The target was a xylose isomerase-like TIM barrel domain-containing protein from Nocardiaceae: MLRRIGADRFGVLAATMAGQGWNESLETIRASGLRPEFIAGGCRAMHDGGGWERVLSTLERAVDAAAEIGVPTVCFTSGGSGRLSWEEAADAAVDRFGPLVEYAQERGVGLALENTMSIRSAMSFTHSVADIAALGRRLEVGLMVDLCSAWQERGLMQTIGDNLDAIRIVQIGDRHVDATSVPNRRVPGEGSIPLDRMVSEVGALGYTGLVDLELLGPVIDEEGPENAMARGLEWMRIYVP

The starting design was a 68-residue minibinder: MKKKILMKIHLVFPLNSLKSKSTVRVLVNVLTITTDSDDEPDDDLDDNPEDDDDDNIKPKFKLVELEA

Predicted complex (target, then binder):
Amino acid sequence: MLRRIGADRFGVLAATMAGQGWNESLETIRASGLRPEFIAGGCRAMHDGGGWERVLSTLERAVDAAAEIGVPTVCFTSGGSGRLSWEEAADAAVDRFGPLVEYAQERGVGLALENTMSIRSAMSFTHSVADIAALGRRLEVGLMVDLCSAWQERGLMQTIGDNLDAIRIVQIGDRHVDATSVPNRRVPGEGSIPLDRMVSEVGALGYTGLVDLELLGPVIDEEGPENAMARGLEWMRIYVP
Amino acid sequence: MKKKILMKIHLVFPLNSLKSKSTVRVLVNVLTITTDSDDEPDDDLDDNPEDDDDDNIKPKFKLVELEA
């Protein structure tokens, strides 16, 4: 029976791989015949030496996994700043992430720094696309631009346009602007974010790379992945490819 | 015993890809949370591996296949 070739593209979490077991996860992925476009990891303890070794070890393990199975990108967040100013945290991040950058370069794996909503301050002090562009240049890493987090950023499209060469992935998701919980992403078209216009604008700027639809939250959990993905795929077929 | 299933889905497409129907096969990140009480788990999930210290969380991949 012939194997279908098409839009079998997806991302995976380093947390899922580590929690299932790295070797078991690699076996699962190989047995599927599928290859992720990225492995996403987070960072919680950038400013605090007590947890940093574990964070770095996990991200380096994700880089090793990516190199082993041909995943081109490992994504990460900047980590929390604790009591540091943004500028102090950026200086600390350059020092702390330097070994990860070298590790990934030696293995031919790209890195991408992701922006987050500010409510995620425990895992990130870079809450805008302007923030990840500035820190990403200092780190010499690429960017994962999360439009769900950044959609109301002042000057957003100019910032994206000025940094096109660094952008490895554009991430989308919808949400209601009056939602009071996080995470609570929705299928595109089922929230408040004008994603159809925004994706069109990103394309008009010259972006031709990957678009990642991230779905998570209580509504997604309740309905299950098949229902949410079916509507998400229909939206993406209309507005992305 | 009470189970709650949490999911994190990343569907990826290149911008300007071919517009044709196809079967989509992807791995989805699935967390099955088992508790001994009626208390709901904290739903403040993120991509940080340090958040996976909860002994009741069992992450795994689920293969999902759809006609696109």

At the site, the binder's first strand lay between two target strands, hydrogen bonding to the backbones of Arg9 and Gly11 on one side and Val211, Leu213 and Leu215 on the other. Its other strands covered nearby target helices, including a nonpolar patch around Met229 and Leu233. All structures and binding outcomes here were computed, not measured.

## Mutant 1: L11I+D46L

The predicted binding outlook for L11I+D46L was strongly positive against the start. Binder Ile11 kept leucine's backbone bond to target Leu213 and its contacts with Met229 and Leu233. Binder residue 46 left target Met123 and only grazed Leu13 and Ala15. Isoleucine's preference for strands or the removal of a charge may have helped, but the contacts did not explain so large a gain. This became the running best.

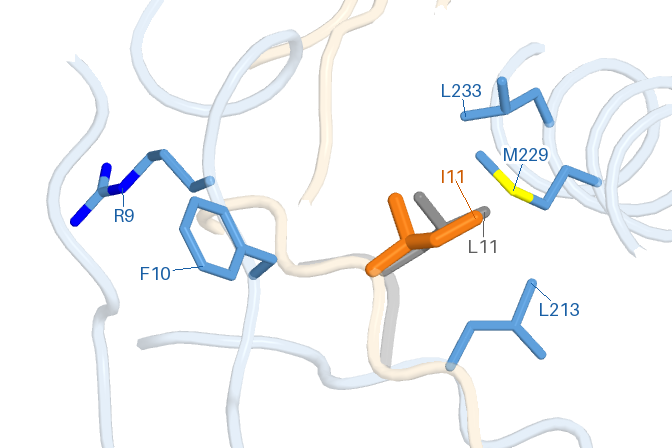
L11I beside target Leu213, Met229 and Leu233, with the old side chain gray, the new one orange and target residues blue. Only one of the repeated predictions is pictured each time, with dashes for its possible hydrogen bonds; the text follows the consensus of the predictions, so the two can differ.

## Mutant 2: P14M+N16M

The computed outcome of P14M+N16M was a large loss of binding. Binder Pro14 had rested against target Arg9 and Leu210, and binder Asn16 had shared a backbone bond with target Pro241. The mutant could not be placed reliably. Proline's rigidity may have mattered at the strand's end, but neither substitution was tested alone.

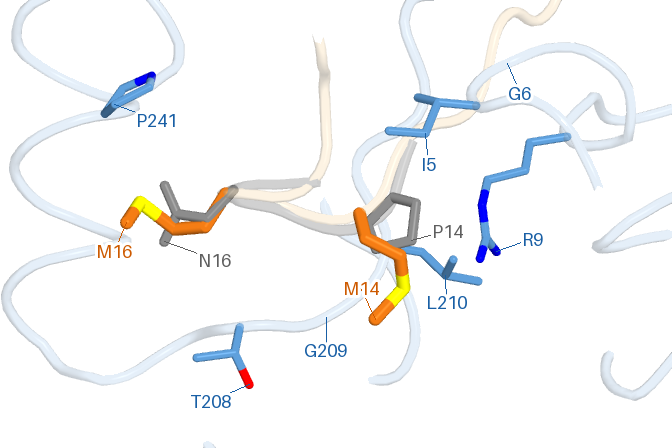
P14M+N16M near target Arg9, Leu210 and Pro241.

## Mutant 3: M7H

With M7H included, the binder was expected to track the running best closely. Histidine kept the first strand's backbone bond to target Asp221 and added a side-chain hydrogen bond to it, but lost target Gly224. The extra bond brought no evident advantage.

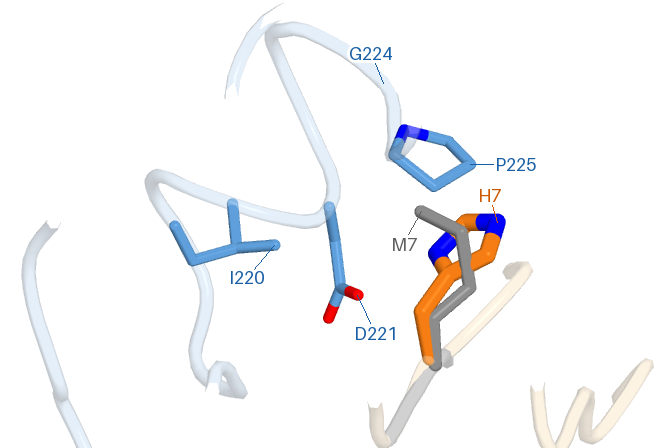
M7H beside target Asp221, Gly224 and Pro225.

## Mutant 4: F13W

According to the prediction, F13W bound about as well as the running best. The larger ring still met target Leu233 and Met236, exchanging Gly6 for Arg237, and the backbone bond to target Val211 held. Either aromatic seemed to suit this first-strand position.

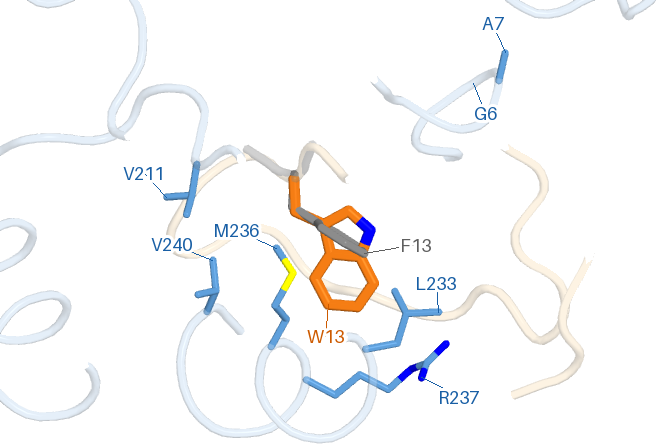
F13W among target Val211, Leu233, Met236 and Arg237.

## Mutant 5: I11Y+F13R

The modelled binding outlook for I11Y+F13R was strongly negative. Binder Ile11 and Phe13 had faced nonpolar target residues, including Met229, Leu233 and Met236, and the mutant had no dependable bound arrangement. A bulky phenol, a charge in this greasy patch, or both may have disrupted the strand pairing.

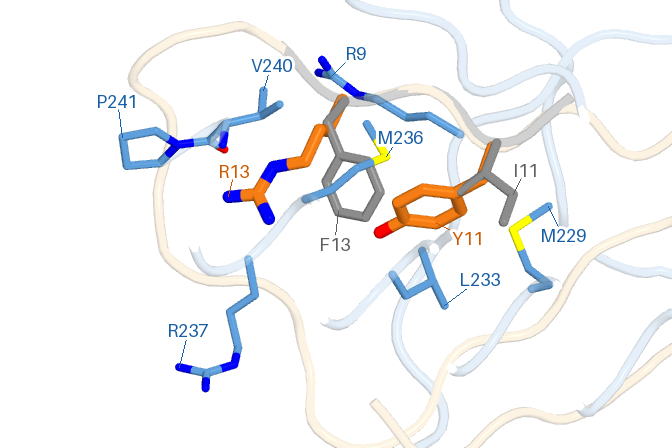
I11Y+F13R near target Met229, Leu233 and Met236.

## Mutant 6: D44L

The predicted outcome of D44L was no real change in binding. In the binder's helix, Asp44 had formed salt bridges with target Arg44 and Arg120, whereas leucine simply leaned against Arg120. A new bridge from binder Glu50 to target Arg44 may have compensated.

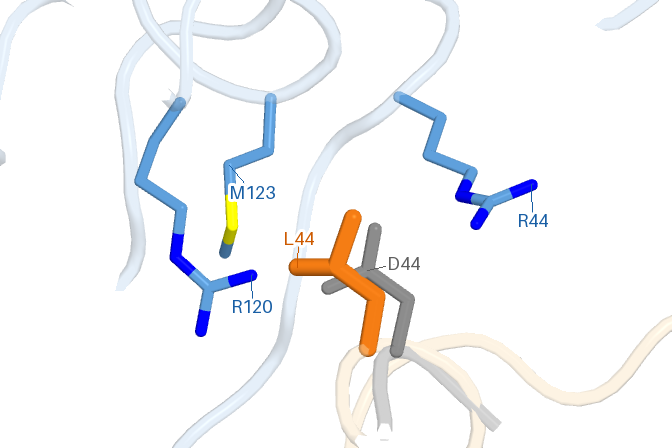
D44L beside target Arg44, Arg120 and Met123.

## Mutant 7: M7I+I11L+K62A

Carrying M7I+I11L+K62A, the binder was expected to stay level with the running best. Binder positions 7 and 11 kept their backbone bonds, while Ala62 gave up lysine's salt bridge to target Glu226. That bridge appeared dispensable and leucine acceptable at 11, although opposing effects could have cancelled.

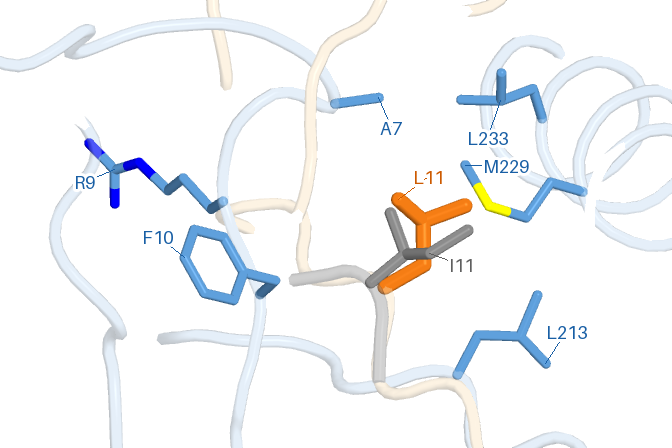
I11L among target Ala7, Leu213 and Leu233.

## Mutant 8: R25S+A68R

By the prediction, R25S+A68R bound much like the running best. Binder Ser25 lost arginine's salt bridge to target Asp8 but kept the backbone bond, and binder Lys21 formed a bridge instead. At the binder's end, Arg68 sat against the like-charged target Arg237, with no net penalty for the mutant.

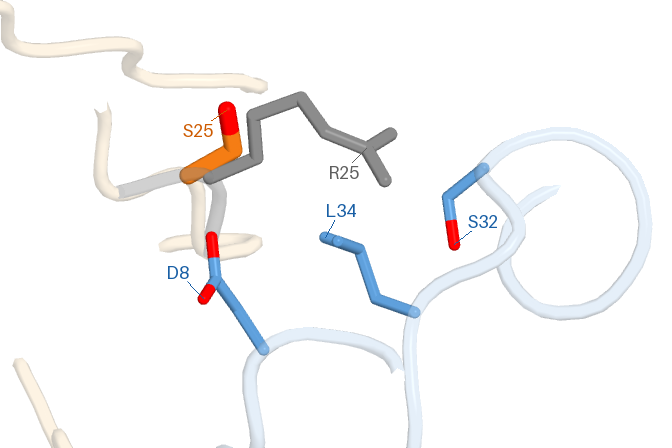
R25S beside target Asp8, Ser32 and Leu34.

## Mutant 9: M7P+L18A+P59L

The computed binding outlook for M7P+L18A+P59L was negative. Binder Pro7, lacking an amide hydrogen, lost the backbone bond to target Asp221 that methionine, histidine and isoleucine had all made. Binder Ala18 made little contact, while Leu59 gained target Ala15 and a backbone bond to target Gln20. Proline was a plausible cause, though not an isolated one.

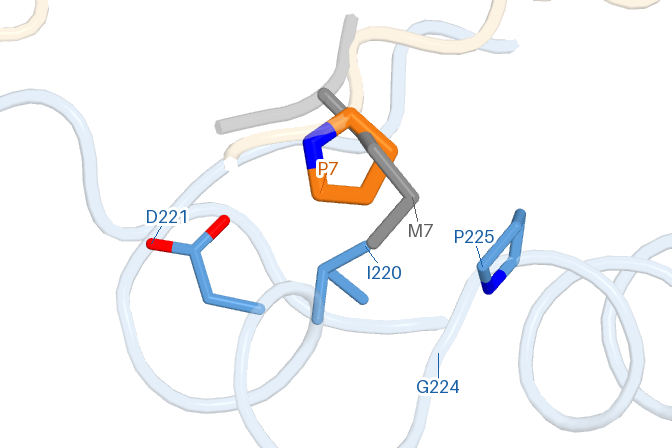
M7P beside target Asp221 and Pro225.

## Mutant 10: I9L+H10F

The modelled outcome of I9L+H10F was essentially unchanged binding. Both binder positions stayed paired with the target strands, although Leu9 lost target Met229. Binder Phe10 traded histidine's hydrogen bond to target Asp212 for contact with target Val12 and Leu13, perhaps an even exchange.

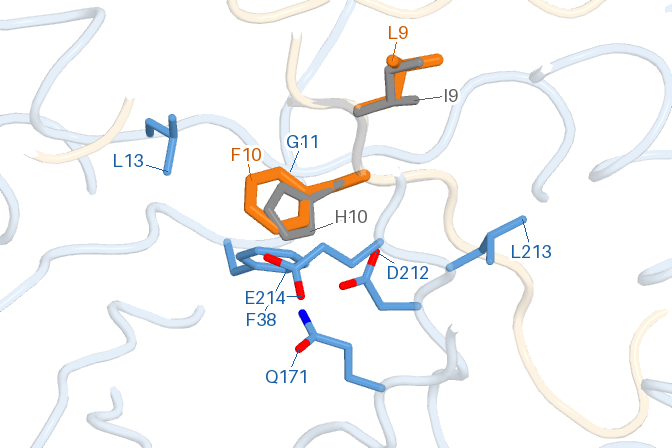
I9L+H10F near target Leu13, Phe38, Asp212 and Glu214.

## Mutant 11: S17N+L27P+L66G

With S17N+L27P+L66G, the binder was expected to fall far short of the running best. Binder Ser17 had bonded to target Pro241, Leu27 had touched target Phe10 and Ile29, and Leu66 had covered target Met229 and Ala230. No trustworthy complex emerged. Proline and glycine both tend to destabilize strands and may have undermined the binder's sheet.

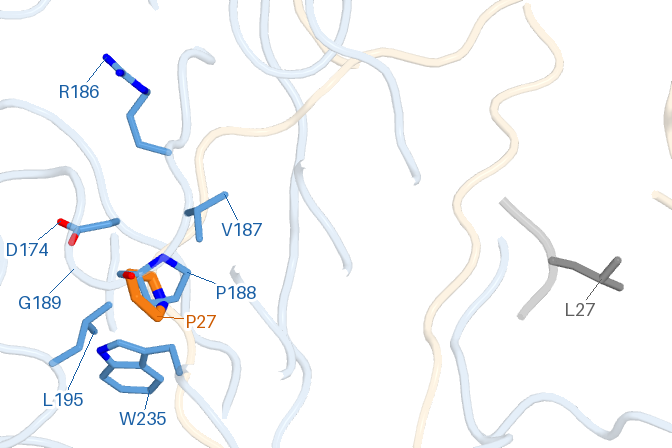
L27P, with the mutant laid onto the earlier design's pose, near target Arg186, Val187, Pro188 and Trp235.

## Mutant 12: D43Y

According to the prediction, D43Y bound better than the running best. In the binder's helix, Asp43 had touched target Pro183 but sat near the negative target Asp221. Tyrosine kept the proline contact, reached target Gly217 and Pro218, and hydrogen bonded to Asp221. Relief of repulsion and a better fit probably both contributed. D43Y was carried forward.

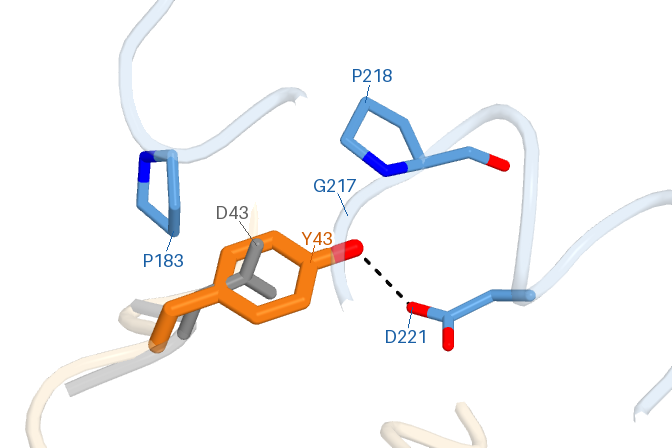
D43Y among target Pro183, Gly217, Pro218 and Asp221.

## Mutant 13: L6R+S17F+S20W

The predicted binding outlook for L6R+S17F+S20W was negative. Binder residue 6 still only brushed target Asp221. Both new aromatics settled against target Ile5, while binder Pro14 lost target Leu210 and binder Asn16 lost target Pro241. The bulky rings may have drawn the loop out of position.

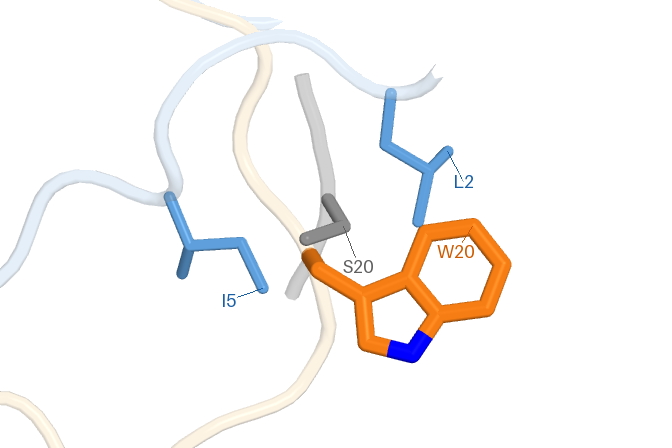
S20W near target Leu2 and Ile5.

## Mutant 14: L18F+K21R+A68M

The computed outcome of L18F+K21R+A68M was no appreciable change in binding. In the binder's loop, Phe18 firmed up a glancing contact with target Arg237, while residue 21 remained peripheral. Binder Met68 kept target Leu233 but lost the backbone bond to Arg237.

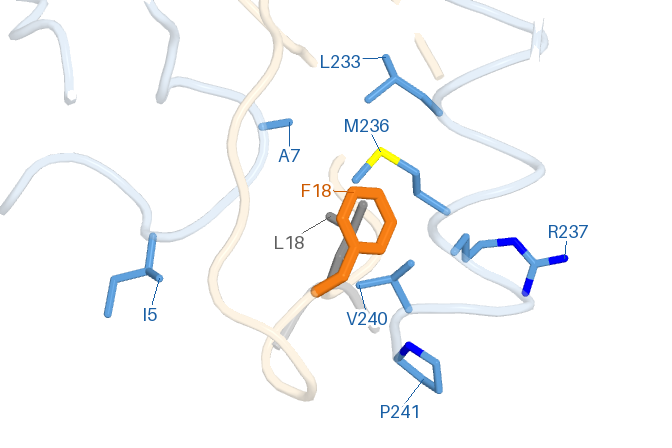
L18F near target Met236, Arg237 and Val240.

## Mutant 15: L15W+P59F+L66V

With L15W+P59F+L66V included, the binder was expected to outbind the running best. Binder Trp15 kept leucine's contacts and extended from its loop to target Val170, Val199, Val202 and Gly203. In the binder's third strand, Phe59 added target Ala15, and Val66 exchanged target Ala230 for Glu226. Filling a valine-rich pocket was an attractive explanation, but tryptophan was not tested alone. All three were carried forward.

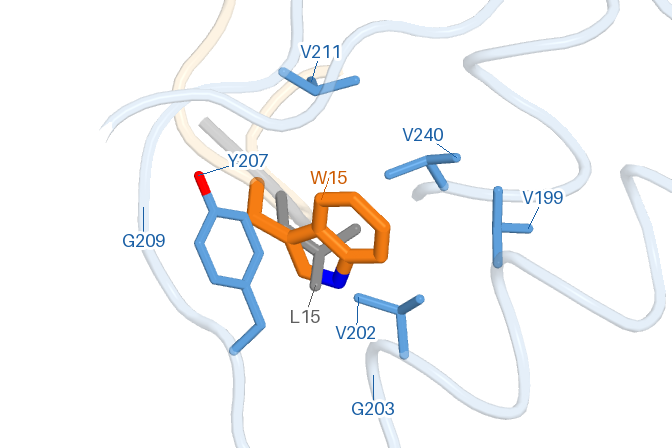
L15W among target Val199, Val202, Tyr207, Val211 and Val240.

## Mutant 16: S20Q+N48F

In the prediction, S20Q+N48F bound about as well as the running best. Binder residue 20 still scarcely reached target Arg237. In a binder loop, Phe48 lost asparagine's hydrogen bond to the target Cys43 backbone and gained contact with target Met123. Neither substitution was kept.

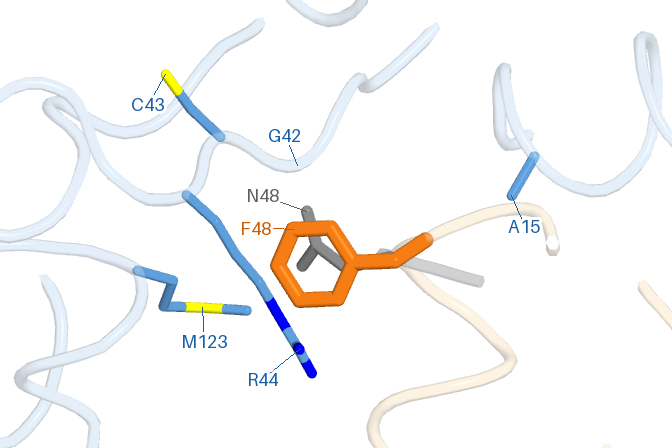
N48F beside target Gly42, Cys43, Arg44 and Met123.

## The overall best

Mutant 15 was the overall best, predicted to bind far better than the start. It carried L11I+L15W+D43Y+D46L+P59F+L66V: MKKKILMKIHIVFPWNSLKSKSTVRVLVNVLTITTDSDDEPDYDLLDNPEDDDDDNIKFKFKLVEVEA

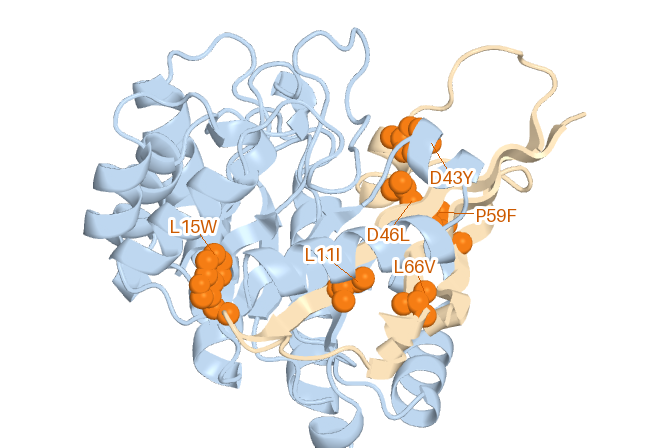
The final complex, with the target pale blue, the binder pale orange and side chains that differ from the start as orange spheres.

## What the target wanted

The predictions favored a binder strand whose positions 9 to 13 paired with the target backbone, with aliphatic side chains at 9 and 11 and an aromatic at 13 facing the patch around target Met229 and Leu233. Binder position 7 accepted varied side chains that preserved its backbone bond. Binder Val26, Leu27, Phe61 and Val64 supplied further nonpolar cover.

The clearest single preference was tyrosine over aspartate at binder position 43, beside target Asp221. Binder Trp15, Phe59 and Val66 were favored as a group, and Ile11 and Leu46 as a pair.

The things to avoid, each seen only in combined substitutions, were proline or glycine at binder strand positions 7, 27 and 66, large polar or charged residues at 11 and 13, methionines replacing Pro14 and Asn16, and bulky aromatics at loop positions 17 and 20.